The binder covered a tyrosine-rich surface of a YdhG-like domain-containing protein from the Terrabacteria group, formed by strands, loops and part of a helix. The binder was a nanobody, numbered here sequentially, like the target, rather than by an antibody scheme. All structures and verdicts on binding were computed predictions, with nothing measured.

Target: MPAQKKLSTVDEYIQSFPKEVQNALGKIRRTLHKAVPGAVETISYGIPCLKVDSRYLVYFAGWKNHISLYPIPSGTPAYRKKIADYVAGKGTLKFPLTESIPLDIVEDTVKLLLKDKKGALY

Starting nanobody: QVQLQESGGGLVQPGGSLRLSCAASGTSSSFLPMGWYRQAPGKERELVASIFLSRITKYAESVEGRFTISRDNVKNTLYLQMNSLKPEDTAMYYCRDDFDDSWGQGTQVTVSS

Predicted structure:
């Protein structure tokens, strides 16, 4: 990070958690990068964030018993129904570690966020 | 796209207090980073305070300890409590959604005896 005054990296952030949380964060991280080729990682407000074209796209964070993803995009009624059990407040998806992480929802979410950010990427 | 409307500015004596409000409408992305910026005459716009997740805050050094940013995610409203105001705080104050790069039109704060 020679040109930026960052205090930590996404690798360092993930490594600060217990192994179960690390594994879940890793699955989220890989799914997001696969869905958004060319996304750049950074730490913003102390949590991992992906950017596309210098604009913030999605945040994800680890907790003791869950992973959170921010924000919730606009979506079809079908998408809204699919995520309903994971909504926490107005802008958070919360994935309990007691269950498998629904990686299809993670993928759908970030693709919709791309659409919201500036319309479709060309 | 979020729309932002500031209110609560005005004329106040040194040492006084003001509370600025920013009503956000449109999308639910207001849960993301939001902030207050100010622009004094002849100066560039500068960050005053920002907030993420209603808890993670940053403040300009010149206002730390005097200003408090907060947000109400139910009302979609961002607040700036400004205490111990000084003439140097005189500026147009803008609300910004840092995620969408959206700005309000501003509210004037004037601190003068």
């Amino acid at each position: 990070m020679p040109a930026q005054k960052k205090l930590s990296t996404v690798d360092e952030y993930i490594q600060s958690f217990p192994k179960e949380v690390q594994n879940a964060l890793g699955k989220i991280r890989r799914t997001l990068h696969k869905a958004v080729p060319g996304a750049v990682e950074t730490i913003s407000y102390g949590i991992p964030c992906l950017k596309v074209d210098s604009r913030y796209l999605v945040y994800f964070a680890g907790w003791k018993n869950h992973i959170s993803l921010y924000p919730i995009p606009s979506g079809t009624p079908a998408y809204r129904k699919k995520i309903a059990d994971y909504v926490a407040g107005k802008g958070t998806l919360k994935f309990p570690l007691t269950e498998s992480i629904p990686l299809d929802i993670v993928e759908d979410t970030v693709k919709l966020l791309l659409k919201d950010k500036k319309g479709a990427l060309y | 796209q979020v729309q932002l409307q500031e209110s609560g500015g005005g004329l106040v004596q040194p040492g006084g207090s003001l509370r600025l409000s920013c009503a956000a409408s449109g999308t639910s992305s207001s849960f993301l980073p939001m902030g207050w910026y100010r622009q004094a005459p002849g100066k560039e716009r500068e960050l005053v305070a920002s907030i993420f997740l209603s808890r993670i805050t940053k403040y300009a050094e010149s206002v730390e300890g005097r200003f408090t940013i907060s947000r109400d995610n139910v009302k979609n409203t961002l607040y700036l409590q400004m205490n111990s105001l000084k003439p140097e705080d005189t500026a147009m104050y803008y609300c910004r959604d840092d995620f969408d790069d959206s700005w309000g039109q501003g509210t004037q704060v004037t601190v003068s005896s």

Each candidate was made by replacements in the best design so far, called the template.

## Candidate 1: CDR3

D98I with F99Y was predicted to be beneficial, and both were carried forward. The starting nanobody could not be placed reliably. Now I98 rested on target Y56, while Y99 packed against target Y56, L57, P71 and K117. Y99 also hydrogen-bonded to the target's L57 backbone and, through its own backbone, to K117. Removing a charge and adding a hydroxyl may both have helped.

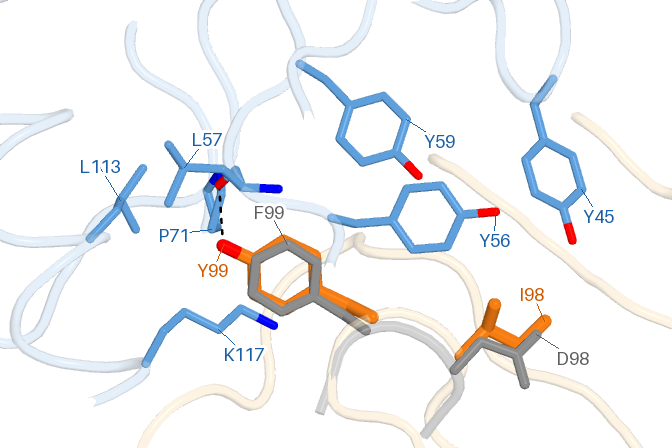
F99Y and D98I near target Y56, L57 and K117, with old side chains gray, new ones orange and target residues blue. The close-ups each come from a single predicted structure, whose polar contacts are dashed; some don't hold up in repeat predictions, and the text doesn't count them.

## Candidate 2: CDR1

P33I was far superior by the score and entered the template. Proline had touched target Y45 and Y59; isoleucine kept both and reached target Y56, probably fitting the aromatic cluster more fully. Binder F52 also gained target Y70, while binder F31 lost target G91.

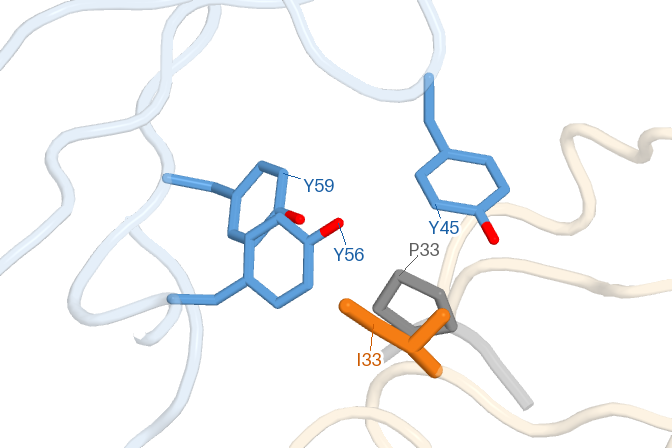
P33I among target Y45, Y56 and Y59.

## Candidate 3: Two hydroxyls

With F31Y and I56T, the nanobody was far less likely to bind, by the model. F31 had grazed target K90 and I56 had lain against target Y45. No dependable pose emerged to explain the loss.

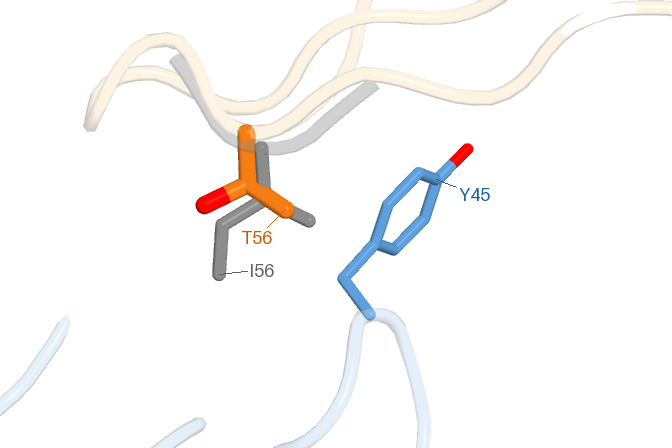
I56T near target Y45, laid onto the template's pose.

## Candidate 4: Position 56

I56T alone was predicted to be neutral and was not kept. Threonine packed against target Y45 as isoleucine had. This implicated F31Y, alone or in combination, in the previous result.

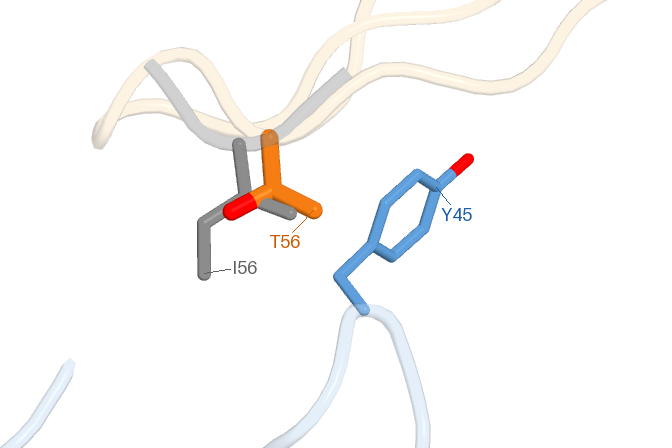
I56T beside target Y45.

## Candidate 5: Positions 32 and 50

L32Y with S50N was predicted to be strongly deleterious. L32 had contacted target Y59 and P71, and S50 had hydrogen-bonded to target Y45. The candidate could not be placed reliably, perhaps because one or both larger side chains crowded the interface.

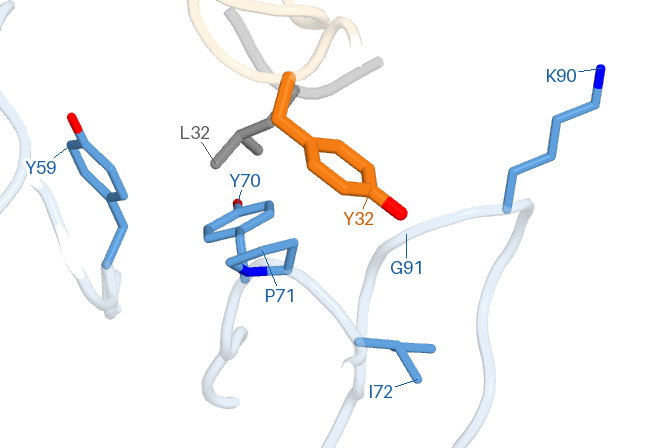
L32Y with target Y59, Y70 and P71.

## Candidate 6: Three loops

The combination of S30G, L32T, K58V and Y99K was far inferior by the score. In the template, S30, L32 and Y99 all met target P71, and K58 lay against target Y45. No convincing pose remained. Losing the well-connected Y99 ring was a plausible cause, though not an isolated one.

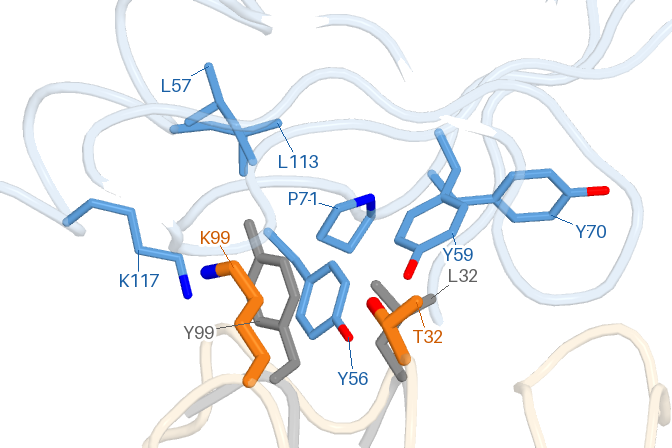
Y99K and L32T near target L57, Y59 and P71, laid onto the template's pose.

## Candidate 7: Glycines and threonines

Together, S28T, F52G, R55G and I56T were predicted to be deleterious. F52 had spanned target Y45, I47, Y59 and Y70, whereas glycine only brushed Y45. The pose shifted, and binder N76 and Y99 lost hydrogen bonds to target K90 and K117, respectively. New contacts, including a hydrogen bond from T56 to the target's Y45 backbone, apparently did not compensate.

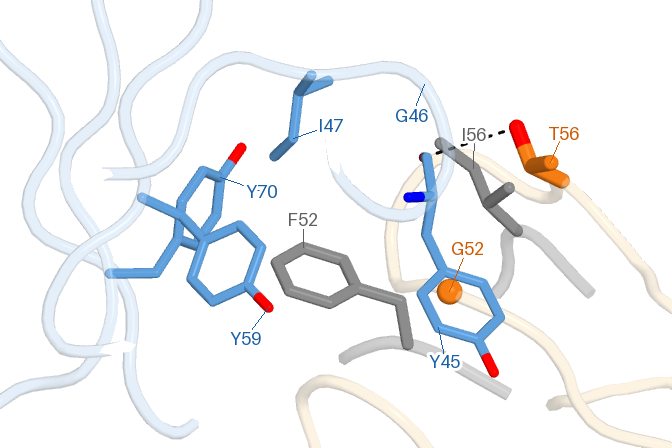
F52G and I56T with target Y45, I47, Y59 and Y70.

## Candidate 8: Two aromatics

I56Y with Y99F made binding less likely, by the model. Binder position 56 still contacted target Y45. Phenylalanine preserved the packing at 99 and added target Y59, but lacked the hydroxyl to bond with the target's L57 backbone. That loss offered an explanation, although I56Y may have contributed.

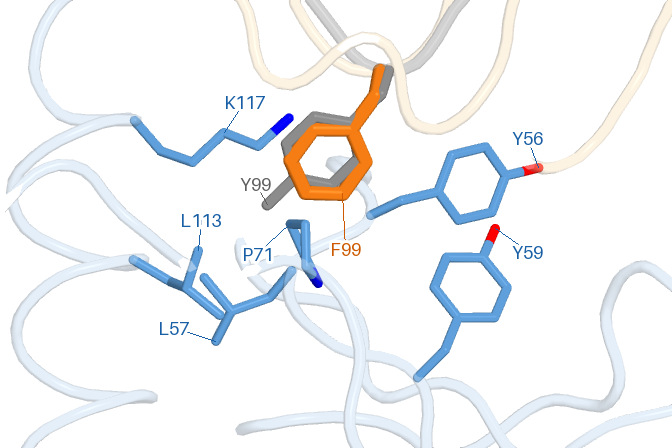
Y99F with target Y56, L57, Y59 and K117.

## Candidate 9: Threonines and CDR3

S28T, I56T, D100W and D101E together were superior by the score, and all four joined the template. Neither aspartate had made a lasting contact. W100 now lay against the target helix at D116, K117 and A120, and E101, longer than aspartate by one methylene, formed a salt bridge with target R55. These two probably supplied the gain, since T28 made no stable contact and I56T alone had been neutral.

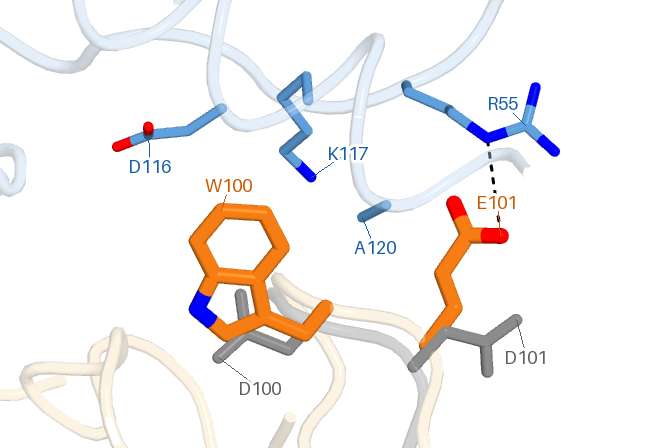
D100W and D101E with target R55, D116, K117 and A120.

## Candidate 10: CDR2 and CDR3

T56N, Y99F, W100G and E101D were jointly predicted to be strongly deleterious. The tryptophan's helix contacts, the salt bridge to target R55 and the hydrogen bond to target L57 all disappeared, and the pose shifted. N56 bonded to the target's Y45 backbone, seemingly too little to offset the changes in CDR3.

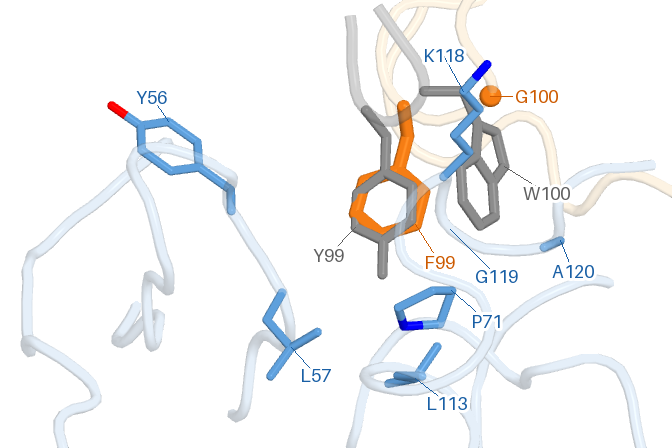
Y99F and W100G with target L57, P71 and A120.

## Candidate 11: Two aliphatics

T56L with Y99I was far inferior by the score. L56 only skimmed target Y45. I99 kept the backbone hydrogen bond to target K117, but packed only against target Y59 and lost the bond to target L57. Binder W100 also lost target A120. Hydrophobicity alone seemed no substitute for tyrosine's ring and hydroxyl.

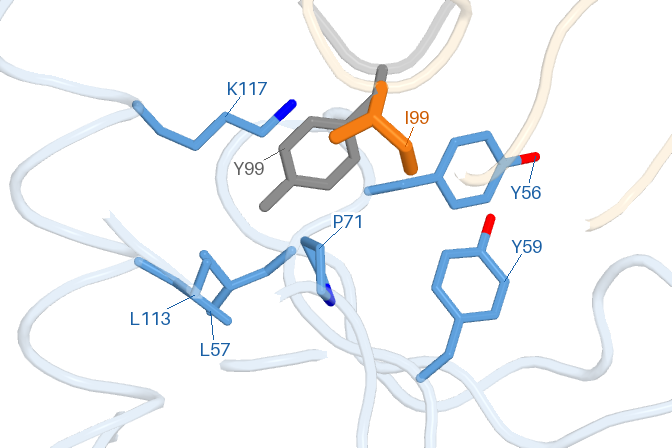
Y99I with target L57, Y59 and K117.

## Candidate 12: Positions 32 and 101

By the model, L32D with E101L made binding far less likely. The nanobody adopted a different pose. L32 had packed against target Y59, Y70 and P71, whereas aspartate hydrogen-bonded to target G91 and T92. Position 101 traded its salt bridge for contact with target A120 and L121. Each replacement probably mismatched the chemistry of its original site.

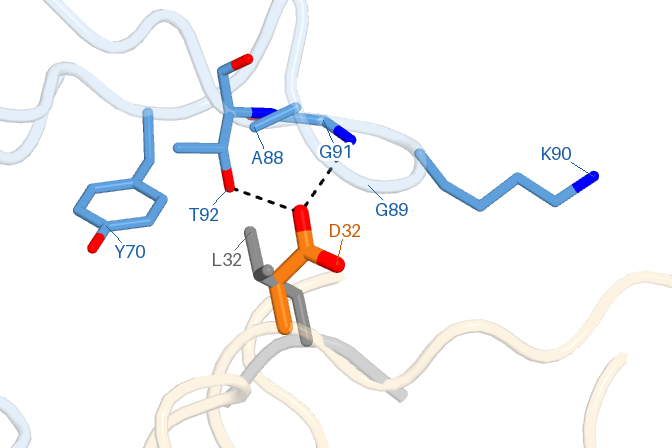
L32D near target G91 and T92, with the template laid onto the new pose.

## Candidate 13: Position 52

F52W was predicted to be strongly deleterious. Tryptophan met target Y45, I47, Y59 and Y70 just as phenylalanine had, while binder L53 lost target G91. The larger ring may have displaced its neighbor, but the contacts did not explain so large a penalty.

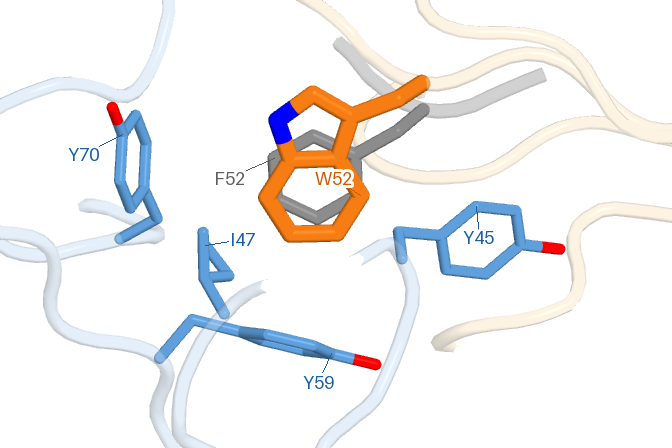
F52W among target Y45, I47, Y59 and Y70.

## Candidate 14: Position 53

L53F was inferior by the score. Leucine had rested on target G91; phenylalanine instead met target Y70, which binder F52 lost. The backbone hydrogen bond from binder N73 to target K90 also vanished. The adjacent phenylalanines appeared to compete for one tyrosine.

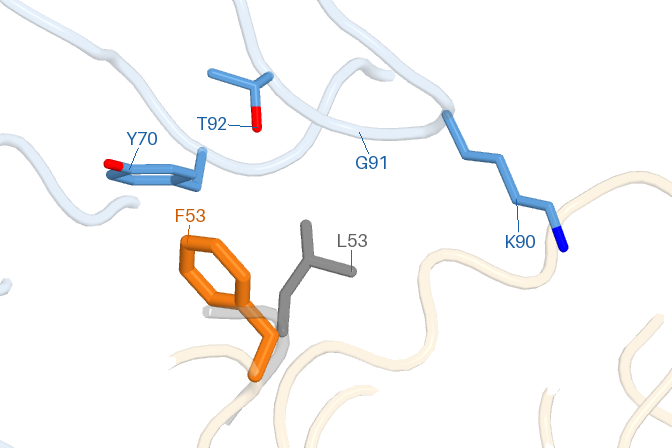
L53F with target Y70, K90 and G91.

## Candidate 15: Reversions and a glycine

With I33P, T56I, I98D and E101G, the nanobody was far less likely to bind, by the model. Proline retained target Y45 but lost target Y56 and Y59, and glycine removed the salt bridge to target R55. D98 hydrogen-bonded to target Y45, which I98 had only grazed, but this apparently could not repay those losses.

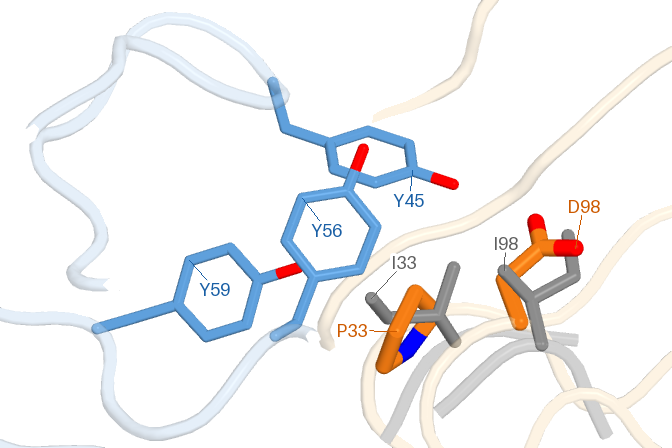
I33P and I98D with target Y45, Y56 and Y59.

## Candidate 16: Related side chains

The set I33V, L53F, Y99F and W100Y was predicted to be strongly deleterious. The original residues had engaged the target's tyrosine cluster, G91, L57 backbone and helix, respectively. The candidate had no trustworthy pose. L53F had already scored poorly alone, but the individual contributions could not be separated.

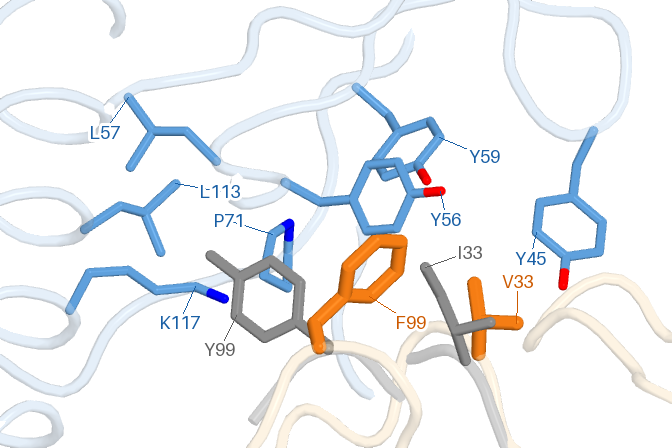
Y99F and I33V near target Y45, Y56, L57 and Y59, laid onto the template's pose.

## What the predictions favored

Candidate 9 was the best overall, far superior to the start by the score, with a moderately confident predicted interface. It carried S28T, P33I, I56T, D98I, F99Y, D100W and D101E.

Final nanobody: QVQLQESGGGLVQPGGSLRLSCAASGTTSSFLIMGWYRQAPGKERELVASIFLSRTTKYAESVEGRFTISRDNVKNTLYLQMNSLKPEDTAMYYCRDIYWESWGQGTQVTVSS

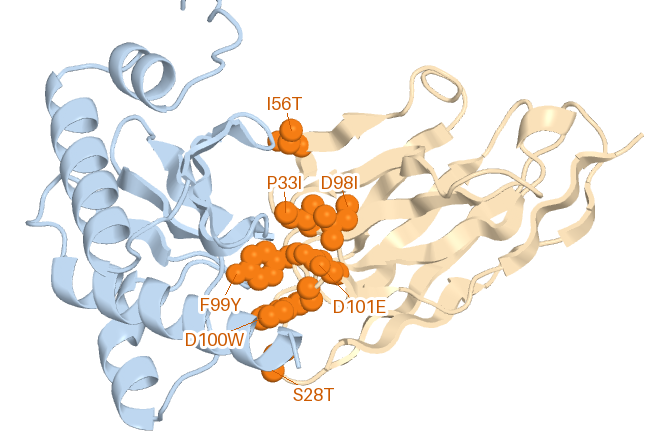
The final complex, with the target pale blue, the binder pale orange and side chains differing from the start as orange spheres.

The predictions favored well-fitted nonpolar side chains over target Y45, Y56, Y59 and Y70: leucine at binder position 32, isoleucine at 33 and phenylalanine at 52, with leucine at 53 beside target G91. In CDR3 they favored tyrosine at 99 for packing and a hydrogen bond to target L57, tryptophan at 100 against the helix, and glutamate at 101 opposite target R55. Hydrogen bonds from binder S50 to target Y45, and from framework N73 and N76 to target K90, supplemented these contacts. Binder position 56 accepted isoleucine or threonine.

The clearest choices to avoid were proline at 33, tryptophan at 52 and phenylalanine at 53. On the weaker evidence of combined replacements, the predictions also disfavored tyrosine at 31, polar or bulky residues at 32, glycine at 52, and giving up the tyrosine, tryptophan or glutamate of CDR3.